# Fitting an antibody Fv to a Brevibacterium acetyltransferase

The target is a GNAT-family acetyltransferase from Brevibacterium, possibly one domain of a larger protein. The site is a stretch of beta strands and neighbouring loops, mostly near the C-terminal end.

Target sequence: MLRPFLAQTVNWSIDSPPLSDAQIAADDVLAGYLDGWGRPGDTGVVILDEEEQAVGAAWVRLPHDGWRGLGWAGDQIPELRIAVDPAAQGNGYGTHLLRAVLDLLRLSGRGSVSLAVHELNTAGEFFAANGFVIAGREGGADILLRSI

Starting Fv: VH: DVQLQESGPSLVKPSQTLSLTCSVTGDSITNELWSWIRKFPGNRLEYMGFVLSGDDAIYNPSLKSRISITRDTSKNQYYLDLNSVTTEDTATYYCANFNGDYWGQGTLVTVSA VL: DIVLTQSPATLSVTPGNSVSLSCRASQSVSNILHWYQQKSHESPRLLIKYASQSESGIPSRFSGSGSGTDFTLSINSVETEDFGMYFCQQQARFLWTFGGGTKLEIK

Predicted structure:
């Protein structure tokens, strides 16, 4: 269920050629956001429209043996991915997903969360409005951090 | 309005631990990330690190073996401990939020026998 | 570590004249370069973030420009309250570092 949303986070720009599912699966960093889902610290939410179709998802994963995501900020800091289908954007689903996953993190005793957003991706404005700060830049992506 | 104030000793002997407190008013410390920065004689500024929730902090690698930055949400304070100080640690110490919008007034700490 | 080199070390100016302060990074910091002012016996004050974005309440005579490795803080029509130290800081790659500063003083 989350794999289409992972592809959306990877293929955020319409001005760039998209990576195929096979190309994402072959990239150990990108694939690691979902490979072997069900590890300790894995949690996520999916949001459904009125027709019970998944239109967005937010999920987190801790760094694990041999894997660090693009937004790694520390081995105890879960890394977030979040996407809303383009056709469903502008309905508050992103804010709702973010609040829900932050609540799950708080209940599980986590005190912070990170993510990577490409420096040209306008989604960075959404995260800034929701309490994230830029803590660095690596490979053209901003590493964002938020206290919970 | 958010305000920060450093407190602690102004004189510390070599080999001792330098311990400082930053008291934050006007906002909860859970709403931001919080830093320690020091200014040496000669106007050189050095970033020491910042505290994350859940006992995590990110430290200047040159200080990593002897620095600790922690927070106490019930007191709305965060702390600096710097072990095994030398005269080279003489500086004005500042607390600040991560984005640099708010700074304490600074406290001069002299390390001298 | 990314080294930030500020020049000149001291800049003497008559009030009313305009000046430019330079900050050069040892490697690219993209646009994640901030400018601080610090007057005697005061804490640093954030003026400009992300190379060119003025903080709220900062006089319009202050402006920033640059990207990558070369950055400039400009002060049009310097006022007597502007004298003091100016520091650049990068937050693109940890350890976050400061420049050595430029002292702006009355000529």
């Amino acid at each position: 269920m989350l794999r289409p949303f992972l592809a959306q986070t990877v293929n955020w720009s319409i001005d760039s050629p998209p990576l195929s599912d096979a190309q994402i699966a072959a990239d150990d960093v990108l694939a690691g956001y979902l490979d072997g889902w069900g590890r300790p610290g894995d949690t996520g939410v999916v949001i459904l429209d009125e027709e019970e179709q998944a239109v967005g998802a937010a999920w987190v994963r801790l760094p694990h043996d041999g894997w660090r995501g693009l937004g790694w900020a520390g081995d105890q800091i879960p890394e977030l991915r979040i996407a809303v289908d383009p056709a469903a954007q502008g309905n508050g689903y992103g804010t709702h997903l973010l609040r829900a996953v932050l609540d799950l993190l708080r209940l599980s005793g986590r005190g912070s969360v990170s993510l990577a957003v490409h420096e040209l991706n306008t989604a960075g404005e959404f995260f800034a409005a929701n309490g994230f700060v830029i803590a660095g830049r690596e490979g053209g992506a901003d590493i964002l951090l938020r206290s919970i | 309005d958010v305000q920060l104030q450093e407190s602690g000793p102004s004189l510390v002997k070599p080999s001792q631990t330098l311990s400082l407190t930053c008291s934050v008013t006007g906002d909860s410390i859970t709403n931001e990330l919080w830093s320690w920065i020091r200014k040496f004689p000669g106007n050189r500024l050095e970033y020491m690190g910042f505290v994350l929730s859940g006992d995590d902090a990110i430290y200047n690698p040159s200080l990593k073996s002897r620095i600790s930055i922690t927070r106490d949400t019930s007191k709305n304070q965060y702390y600096l401990d710097l072990n095994s100080v030398t005269t080279e640690d003489t500086a004005t110490y500042y607390c600040a939020n991560f984005n640099g919008d708010y700074w304490g007034q600074g406290t001069l700490v002299t390390v001298s026998a | 570590d990314i080294v930030l080199t500020q020049s000149p070390a001291t800049l003497s100016v008559t009030p009313g004249n305009s000046v430019s302060l330079s900050c050069r990074a040892s490697q690219s910091v993209s646009n994640i370069l901030h400018w601080y002012q610090q007057k005697s016996h005061e804490s640093p004050r954030l003026l400009i973030k992300y190379a060119s974005q003025s903080e709220s309440g900062i006089p319009s005579r202050f402006s920033g420009s640059g990207s990558g490795t070369d950055f400039t803080l400009s002060i049009n029509s310097v006022e007597t309250e502007d004298f003091g130290m100016y520091f650049c800081q990068q937050q693109a790659r940890f350890l976050w570092t400061f420049g050595g500063g430029t002292k702006l003083e009355i000529k």

Numbering is sequential along each chain and follows no antibody scheme. Antibody residues are labelled heavy or light, and all others belong to the target. Every structure and outcome here is a computational prediction, untested by experiment. Each round makes its swaps in the parent sequence, the best design up to that point.

## Round 1: heavy G54P, light A92F

With heavy G54P and light A92F, predicted affinity for the target increases. The starting Fv cannot be placed reliably, whereas this variant can. Light F92, in CDR-L3, lies against R137, and heavy P54, in CDR-H2, grazes G111. An aromatic ring offers arginine more surface than alanine does, and proline may stiffen its loop, so either could help. Both swaps enter the parent sequence.

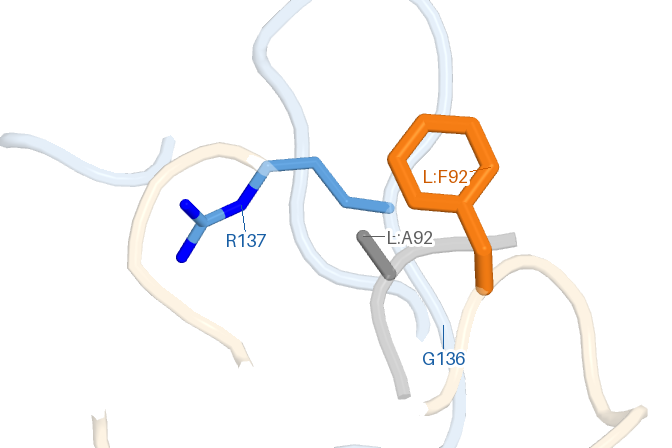
Light A92F beside target G136 and R137, with the old side chain gray, the new one orange and the target residues blue. The close-ups each come from a single predicted structure, whose polar contacts are dashed; the discussion ignores those that don't recur across predictions.

## Round 2: heavy T30Q, F50L and F98V

Heavy T30Q, F50L and F98V send predicted affinity sharply down. In the parent sequence, heavy T30 makes a backbone hydrogen bond to S147 and rests on I148, heavy F50 meets L145, and heavy F98 covers V133 and A135. The variant has no dependable placement. Removing aromatic surface from this hydrophobic patch may hurt, but the swaps cannot be separated, and all are dropped.

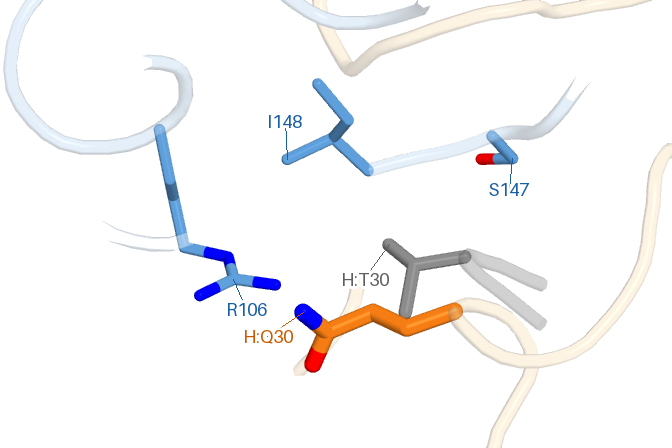
Heavy T30Q with target R106, S147 and I148.

## Round 3: heavy N99V, light S30F and I32D

Heavy N99V with light S30F and I32D is predicted to make a much poorer binder than the parent sequence. Beforehand, heavy N99 in CDR-H3 sits on V133, while light S30 and I32 in CDR-L1 lie against R137, the serine also hydrogen-bonding to it. Phenylalanine has no hydroxyl to offer the arginine, which may contribute, but the variant's position is too uncertain to tell. The parent sequence stays.

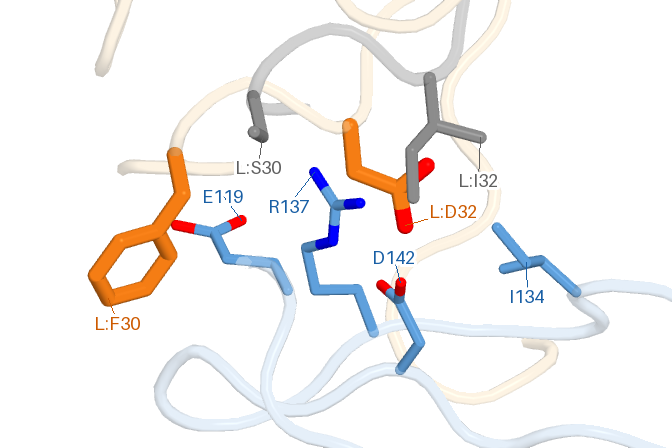
Light S30F and I32D with target E119, I134, R137 and D142.

## Round 4: heavy E32S, L52I and S53V

Between the parent sequence and the heavy E32S, L52I and S53V variant, the better predicted binder is the parent, by far. Its heavy E32 makes a backbone hydrogen bond to S147, heavy L52 nestles against I77 and L145, and heavy S53 meets G111. Adjacent beta-branched residues might strain CDR-H2, though there is no trustworthy complex in which to check. The swaps are discarded.

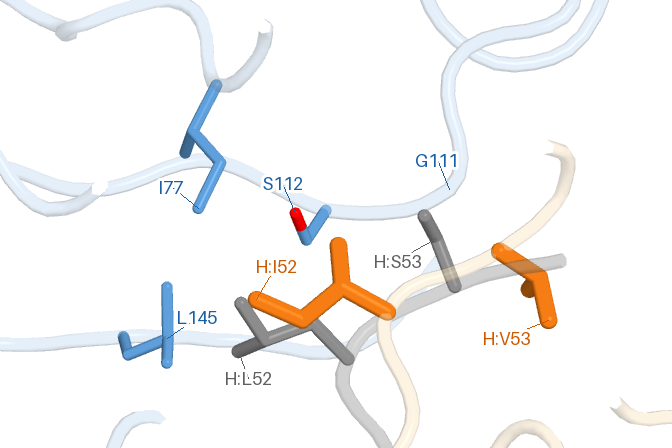
Heavy L52I and S53V with target I77, G111, S112 and L145.

## Round 5: light N31D and I32V

The light N31D and I32V variant's predicted affinity decreases. Light D31 turns the asparagine's hydrogen bond with R137 into a salt bridge, but the shorter light V32 hardly reaches the arginine that isoleucine supported. The Fv also shifts, separating heavy T30 from I148, heavy L33 from S147 and heavy L52 from I77. The charge pair apparently does not repay the lost packing, and the parent sequence stands.

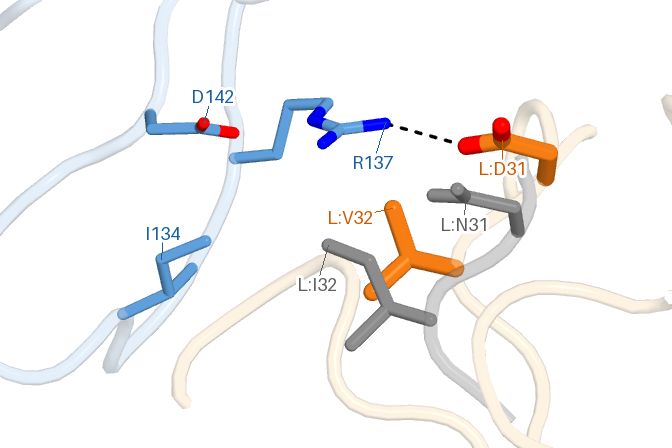
Light I32V and N31D with target I134, R137 and D142.

## Round 6: light I32D, Q91V and F92Q

For light I32D, Q91V and F92Q, predicted affinity is about flat. Light D32 stays against R137 and adds a salt bridge. Light V91 gives up glutamine's hydrogen bond to the I134 backbone and its contact with A135, only brushing G136 and R137, while light Q92 loses most of the ring's contact with R137.

Elsewhere, heavy D56 gains a hydrogen bond to S112, and the same heavy-chain packing is lost as in round 5. Polar gains may roughly offset these losses. The parent sequence is retained.

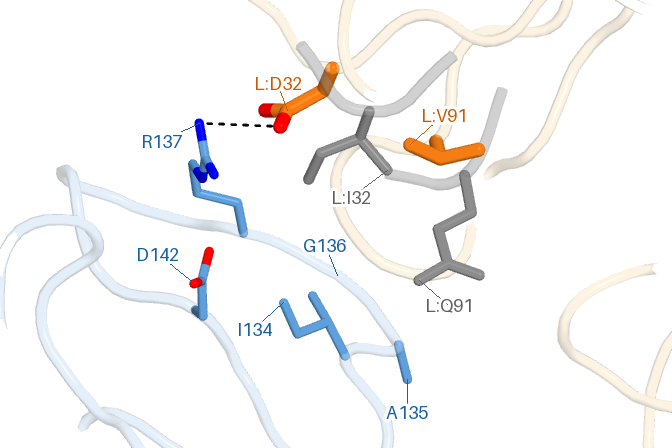
Light I32D and Q91V with target I134, A135, G136, R137 and D142.

## Round 7: heavy F98Y, light Q91T and F92Y

Heavy F98Y with light Q91T and F92Y is expected to bind far less well than the parent sequence. These swaps add hydroxyls to the ring on V133 and A135 and to the ring on R137, and shorten the residue that bonds to the I134 backbone. No reliable complex emerges. A hydroxyl may be unwelcome on the hydrophobic patch, or threonine may not reach the strand. None is kept.

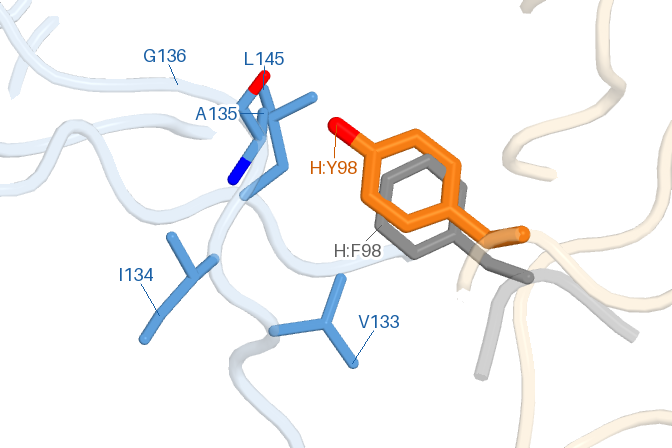
Heavy F98Y with target V133, I134, A135, G136 and L145.

## Round 8: heavy L33V, light N31Y and Q91N

Set against heavy L33V with light N31Y and Q91N, the parent sequence is much the better predicted binder and stays. Its heavy L33, in CDR-H1, spans V133, L145 and S147, while light N31 bonds to R137 and light Q91 to the I134 backbone. Valine could be too short for that span, or tyrosine too bulky beside the arginine, but the variant cannot be positioned well enough to decide.

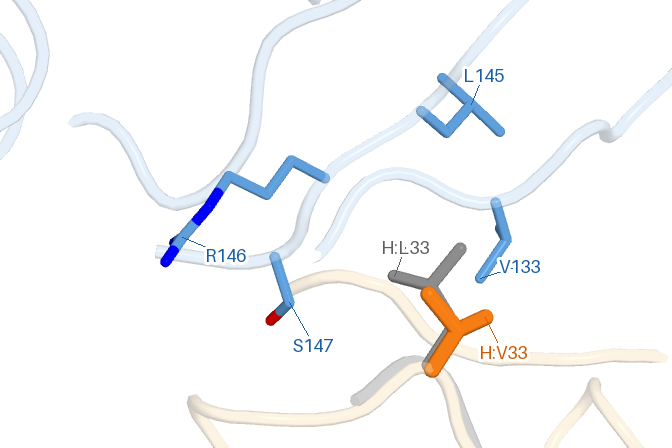
Heavy L33V with target V133, L145, R146 and S147.

## Round 9: heavy D56E, light S30R and F94P

Predicted affinity falls steeply with heavy D56E, light S30R and light F94P. In the parent sequence, heavy D56 skims Q76, I77 and S112, light S30 bonds to R137, and light F94 covers A73, A135 and I143. The variant finds no convincing orientation and is dropped. Plausibly the new arginine repels R137, or proline reshapes CDR-L3 while removing its hydrophobic contact.

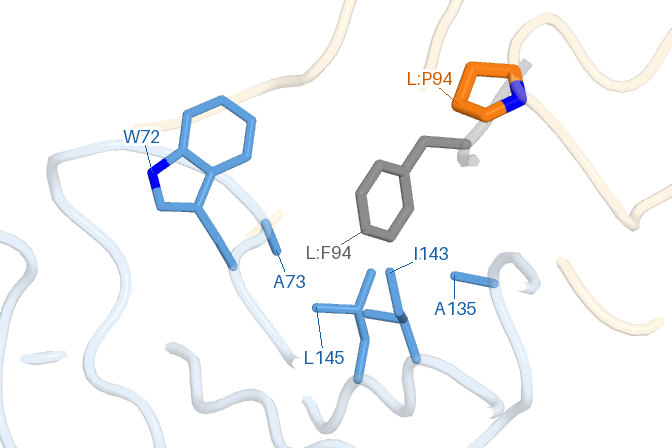
Light F94P, laid onto the parent's pose, with target W72, A73, A135, I143 and L145.

## Round 10: heavy F50W, light I32V and Y50F

Heavy F50W, light I32V and light Y50F take computed affinity a long way down. The original residues rest on L145, R137 and I134, respectively, and the new contacts cannot be assigned. Each swap looks conservative, yet tryptophan needs more room, valine has less reach, and phenylalanine strips a hydroxyl from CDR-L2. Any of these might matter, and the parent sequence is unchanged.

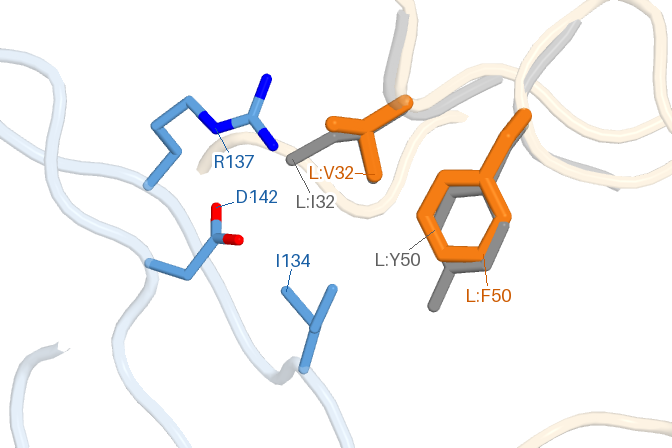
Light I32V and Y50F, laid onto the parent's pose, with target I134, R137 and D142.

## Round 11: heavy D56W, light R93W

Heavy D56W with light R93W gives a far poorer predicted binder. Light R93 lies along W72 and hydrogen-bonds to its backbone, whereas heavy D56 is only marginally in contact. Rigid tryptophan may fail to follow arginine's flexible path, or may crowd the edge of the site near Q76 and I77. The variant's placement is unresolved, and neither swap survives.

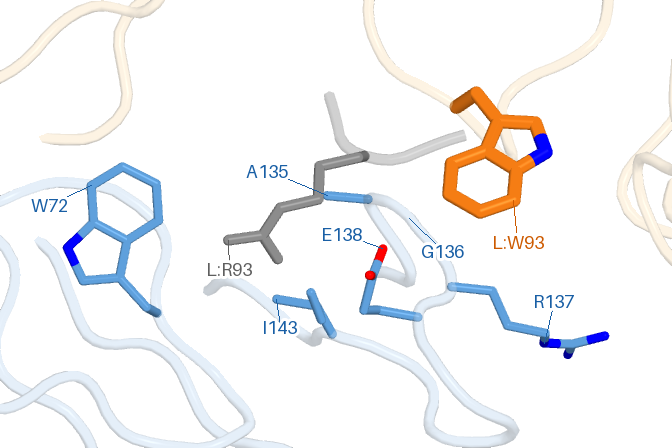
Light R93W, laid onto the parent's pose, with target residues including W72, R137, E138 and I143.

## Round 12: heavy F50L and D55R, light Q91N

Of the parent sequence and the variant carrying heavy F50L, heavy D55R and light Q91N, the variant is by far the better predicted binder. Light N91 keeps the hydrogen bond to the I134 backbone but no longer leans on A135. Heavy L50 just reaches L145, where phenylalanine packed, and heavy position 55 has no lasting target contact before or after.

These contacts do not explain so large a gain, although a shorter amide might let CDR-L3 sit closer to the strand. Heavy F50L and light Q91N also appeared in the losing combinations of rounds 2 and 8, so a poor combination need not rule out its members. All three swaps join the parent sequence.

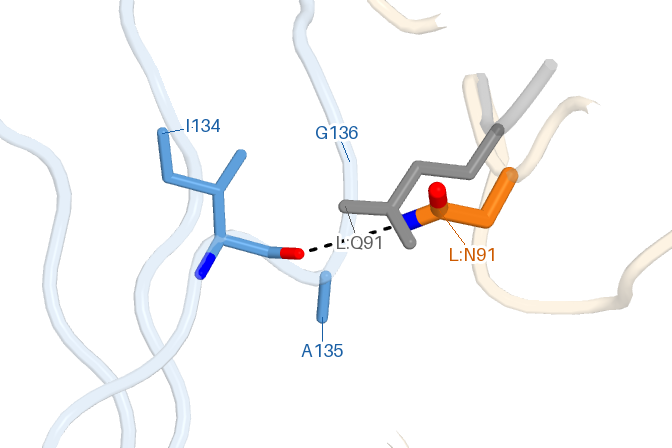
Light Q91N with target I134, A135 and G136.

## Round 13: heavy I29H and F98V

The heavy I29H and F98V variant's predicted affinity drops greatly. Heavy I29 has only glancing contact with S147, while heavy F98 covers V133 and A135. After the swaps, the Fv cannot be placed with confidence. Every combination replacing heavy F98 has fared badly, suggesting that the patch prefers a plain phenyl ring, though that swap never comes alone. The parent sequence stays.

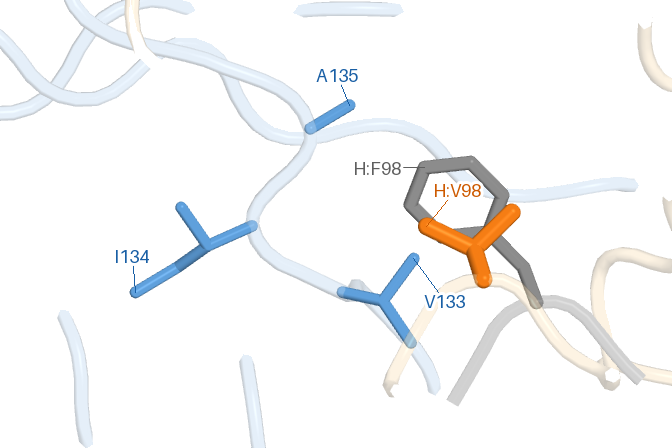
Heavy F98V with target V133, I134 and A135.

## Round 14: heavy L52V, light I32L and Q53T

Heavy L52V, light I32L and light Q53T move predicted affinity up. Heavy V52 keeps I77, lets go of L145 and gains backbone hydrogen bonding with S112, perhaps because a smaller side chain lets the main chains approach. Light L32 holds R137 and now reaches I134 too. Light position 53 makes no consistent contact either way.

Nearby, light W96 gains a hydrogen bond to the A135 backbone, while light F94 loses its own backbone bond there and its packing on A73 and A135. The credit cannot be divided, and all three swaps carry forward.

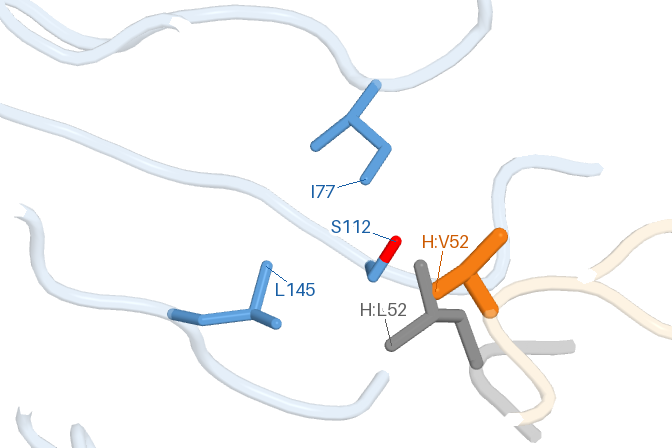
Heavy L52V with target I77, S112 and L145.

## Round 15: heavy T30R and N31Y, light L32A

Heavy T30R and N31Y with light L32A are expected to make a much weaker binder than the parent sequence. There, heavy T30 engages S147 and I148, heavy N31 brushes S147, and light L32 bridges I134 and R137. Alanine is probably too small for that bridge, and larger CDR-H1 residues may crowd the target's end. The variant yields no reliable complex and is set aside.

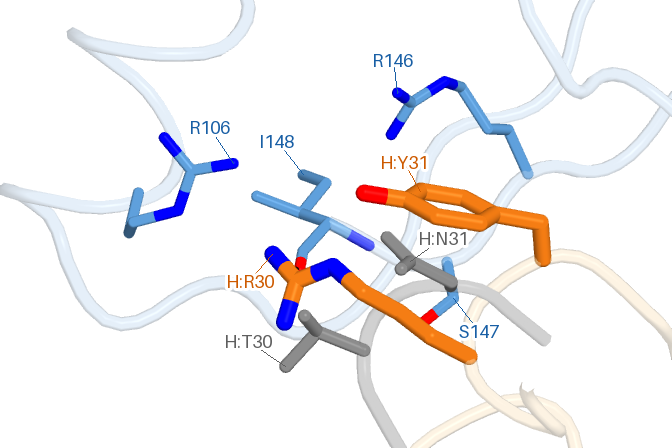
Heavy T30R and N31Y with target R106, R146, S147 and I148.

## Round 16: heavy P54H, light F92E

Compared with the heavy P54H and light F92E variant, the parent sequence is the better predicted binder. Light E92 preserves the main-chain hydrogen bond with R137 but loses the ring's packing and forms no salt bridge. Heavy H54 remains peripheral, grazing R110 as well as G109 and G111.

Heavy L33 picks up V133, and heavy V52 picks up L145 and a bond to S147. However, heavy T30 and E32 lose their bonds to S147, and heavy T30 leaves I148. The exchange appears unfavorable, and neither swap is kept.

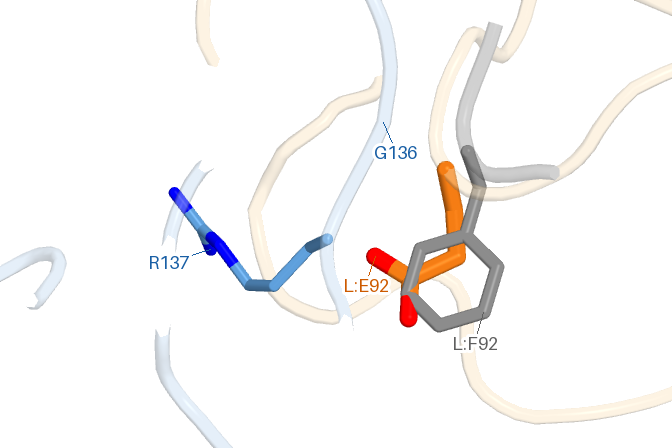
Light F92E with target G136 and R137.

## The resulting design

The best design comes from round 14 and is predicted to bind far better than the start, with a confidently modelled interface. It carries heavy F50L, L52V, G54P and D55R, and light I32L, Q53T, Q91N and A92F.

Final Fv: VH: DVQLQESGPSLVKPSQTLSLTCSVTGDSITNELWSWIRKFPGNRLEYMGLVVSPRDAIYNPSLKSRISITRDTSKNQYYLDLNSVTTEDTATYYCANFNGDYWGQGTLVTVSA VL: DIVLTQSPATLSVTPGNSVSLSCRASQSVSNLLHWYQQKSHESPRLLIKYASTSESGIPSRFSGSGSGTDFTLSINSVETEDFGMYFCQQNFRFLWTFGGGTKLEIK

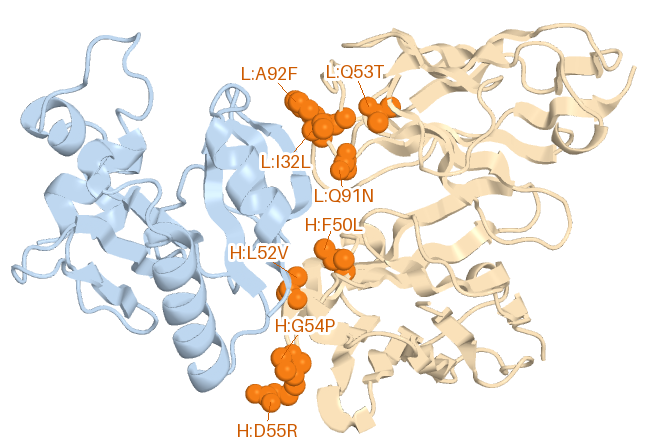
The whole final complex, with the target pale blue, the binder pale orange and the side chains that differ from the start as orange spheres.

## What this target wants

The predictions favor surrounding R137 with neutral hydrogen-bonding groups, light S30 and N31, and substantial hydrophobic side chains, light L32 and F92. Combinations that put an acid beside this arginine are at best level with their parent, even when a salt bridge forms.

Along V133 to G136, they favor covering the side chains while bonding to the backbone. Heavy F98 and N99 and light Y50 and L32 provide the cover, and the short amide light N91 and the aromatic light W96 provide the bonds.

On the heavy side, the favored arrangement has a leucine at heavy 33 across L145 to S147, and a compact hydrophobic residue at heavy 52 against I77, its backbone paired with S112. The backbones of heavy T30 and E32 bond to S147, and framework heavy R71 bonds to both S147 and the I148 backbone.

The predictions disfavor combinations that replace heavy F98, shrink light 32 to valine or alanine, or add bulk at light 30 and 31 or heavy 30 and 56. Because every round changes several residues, each of these preferences remains an inference from swaps made together.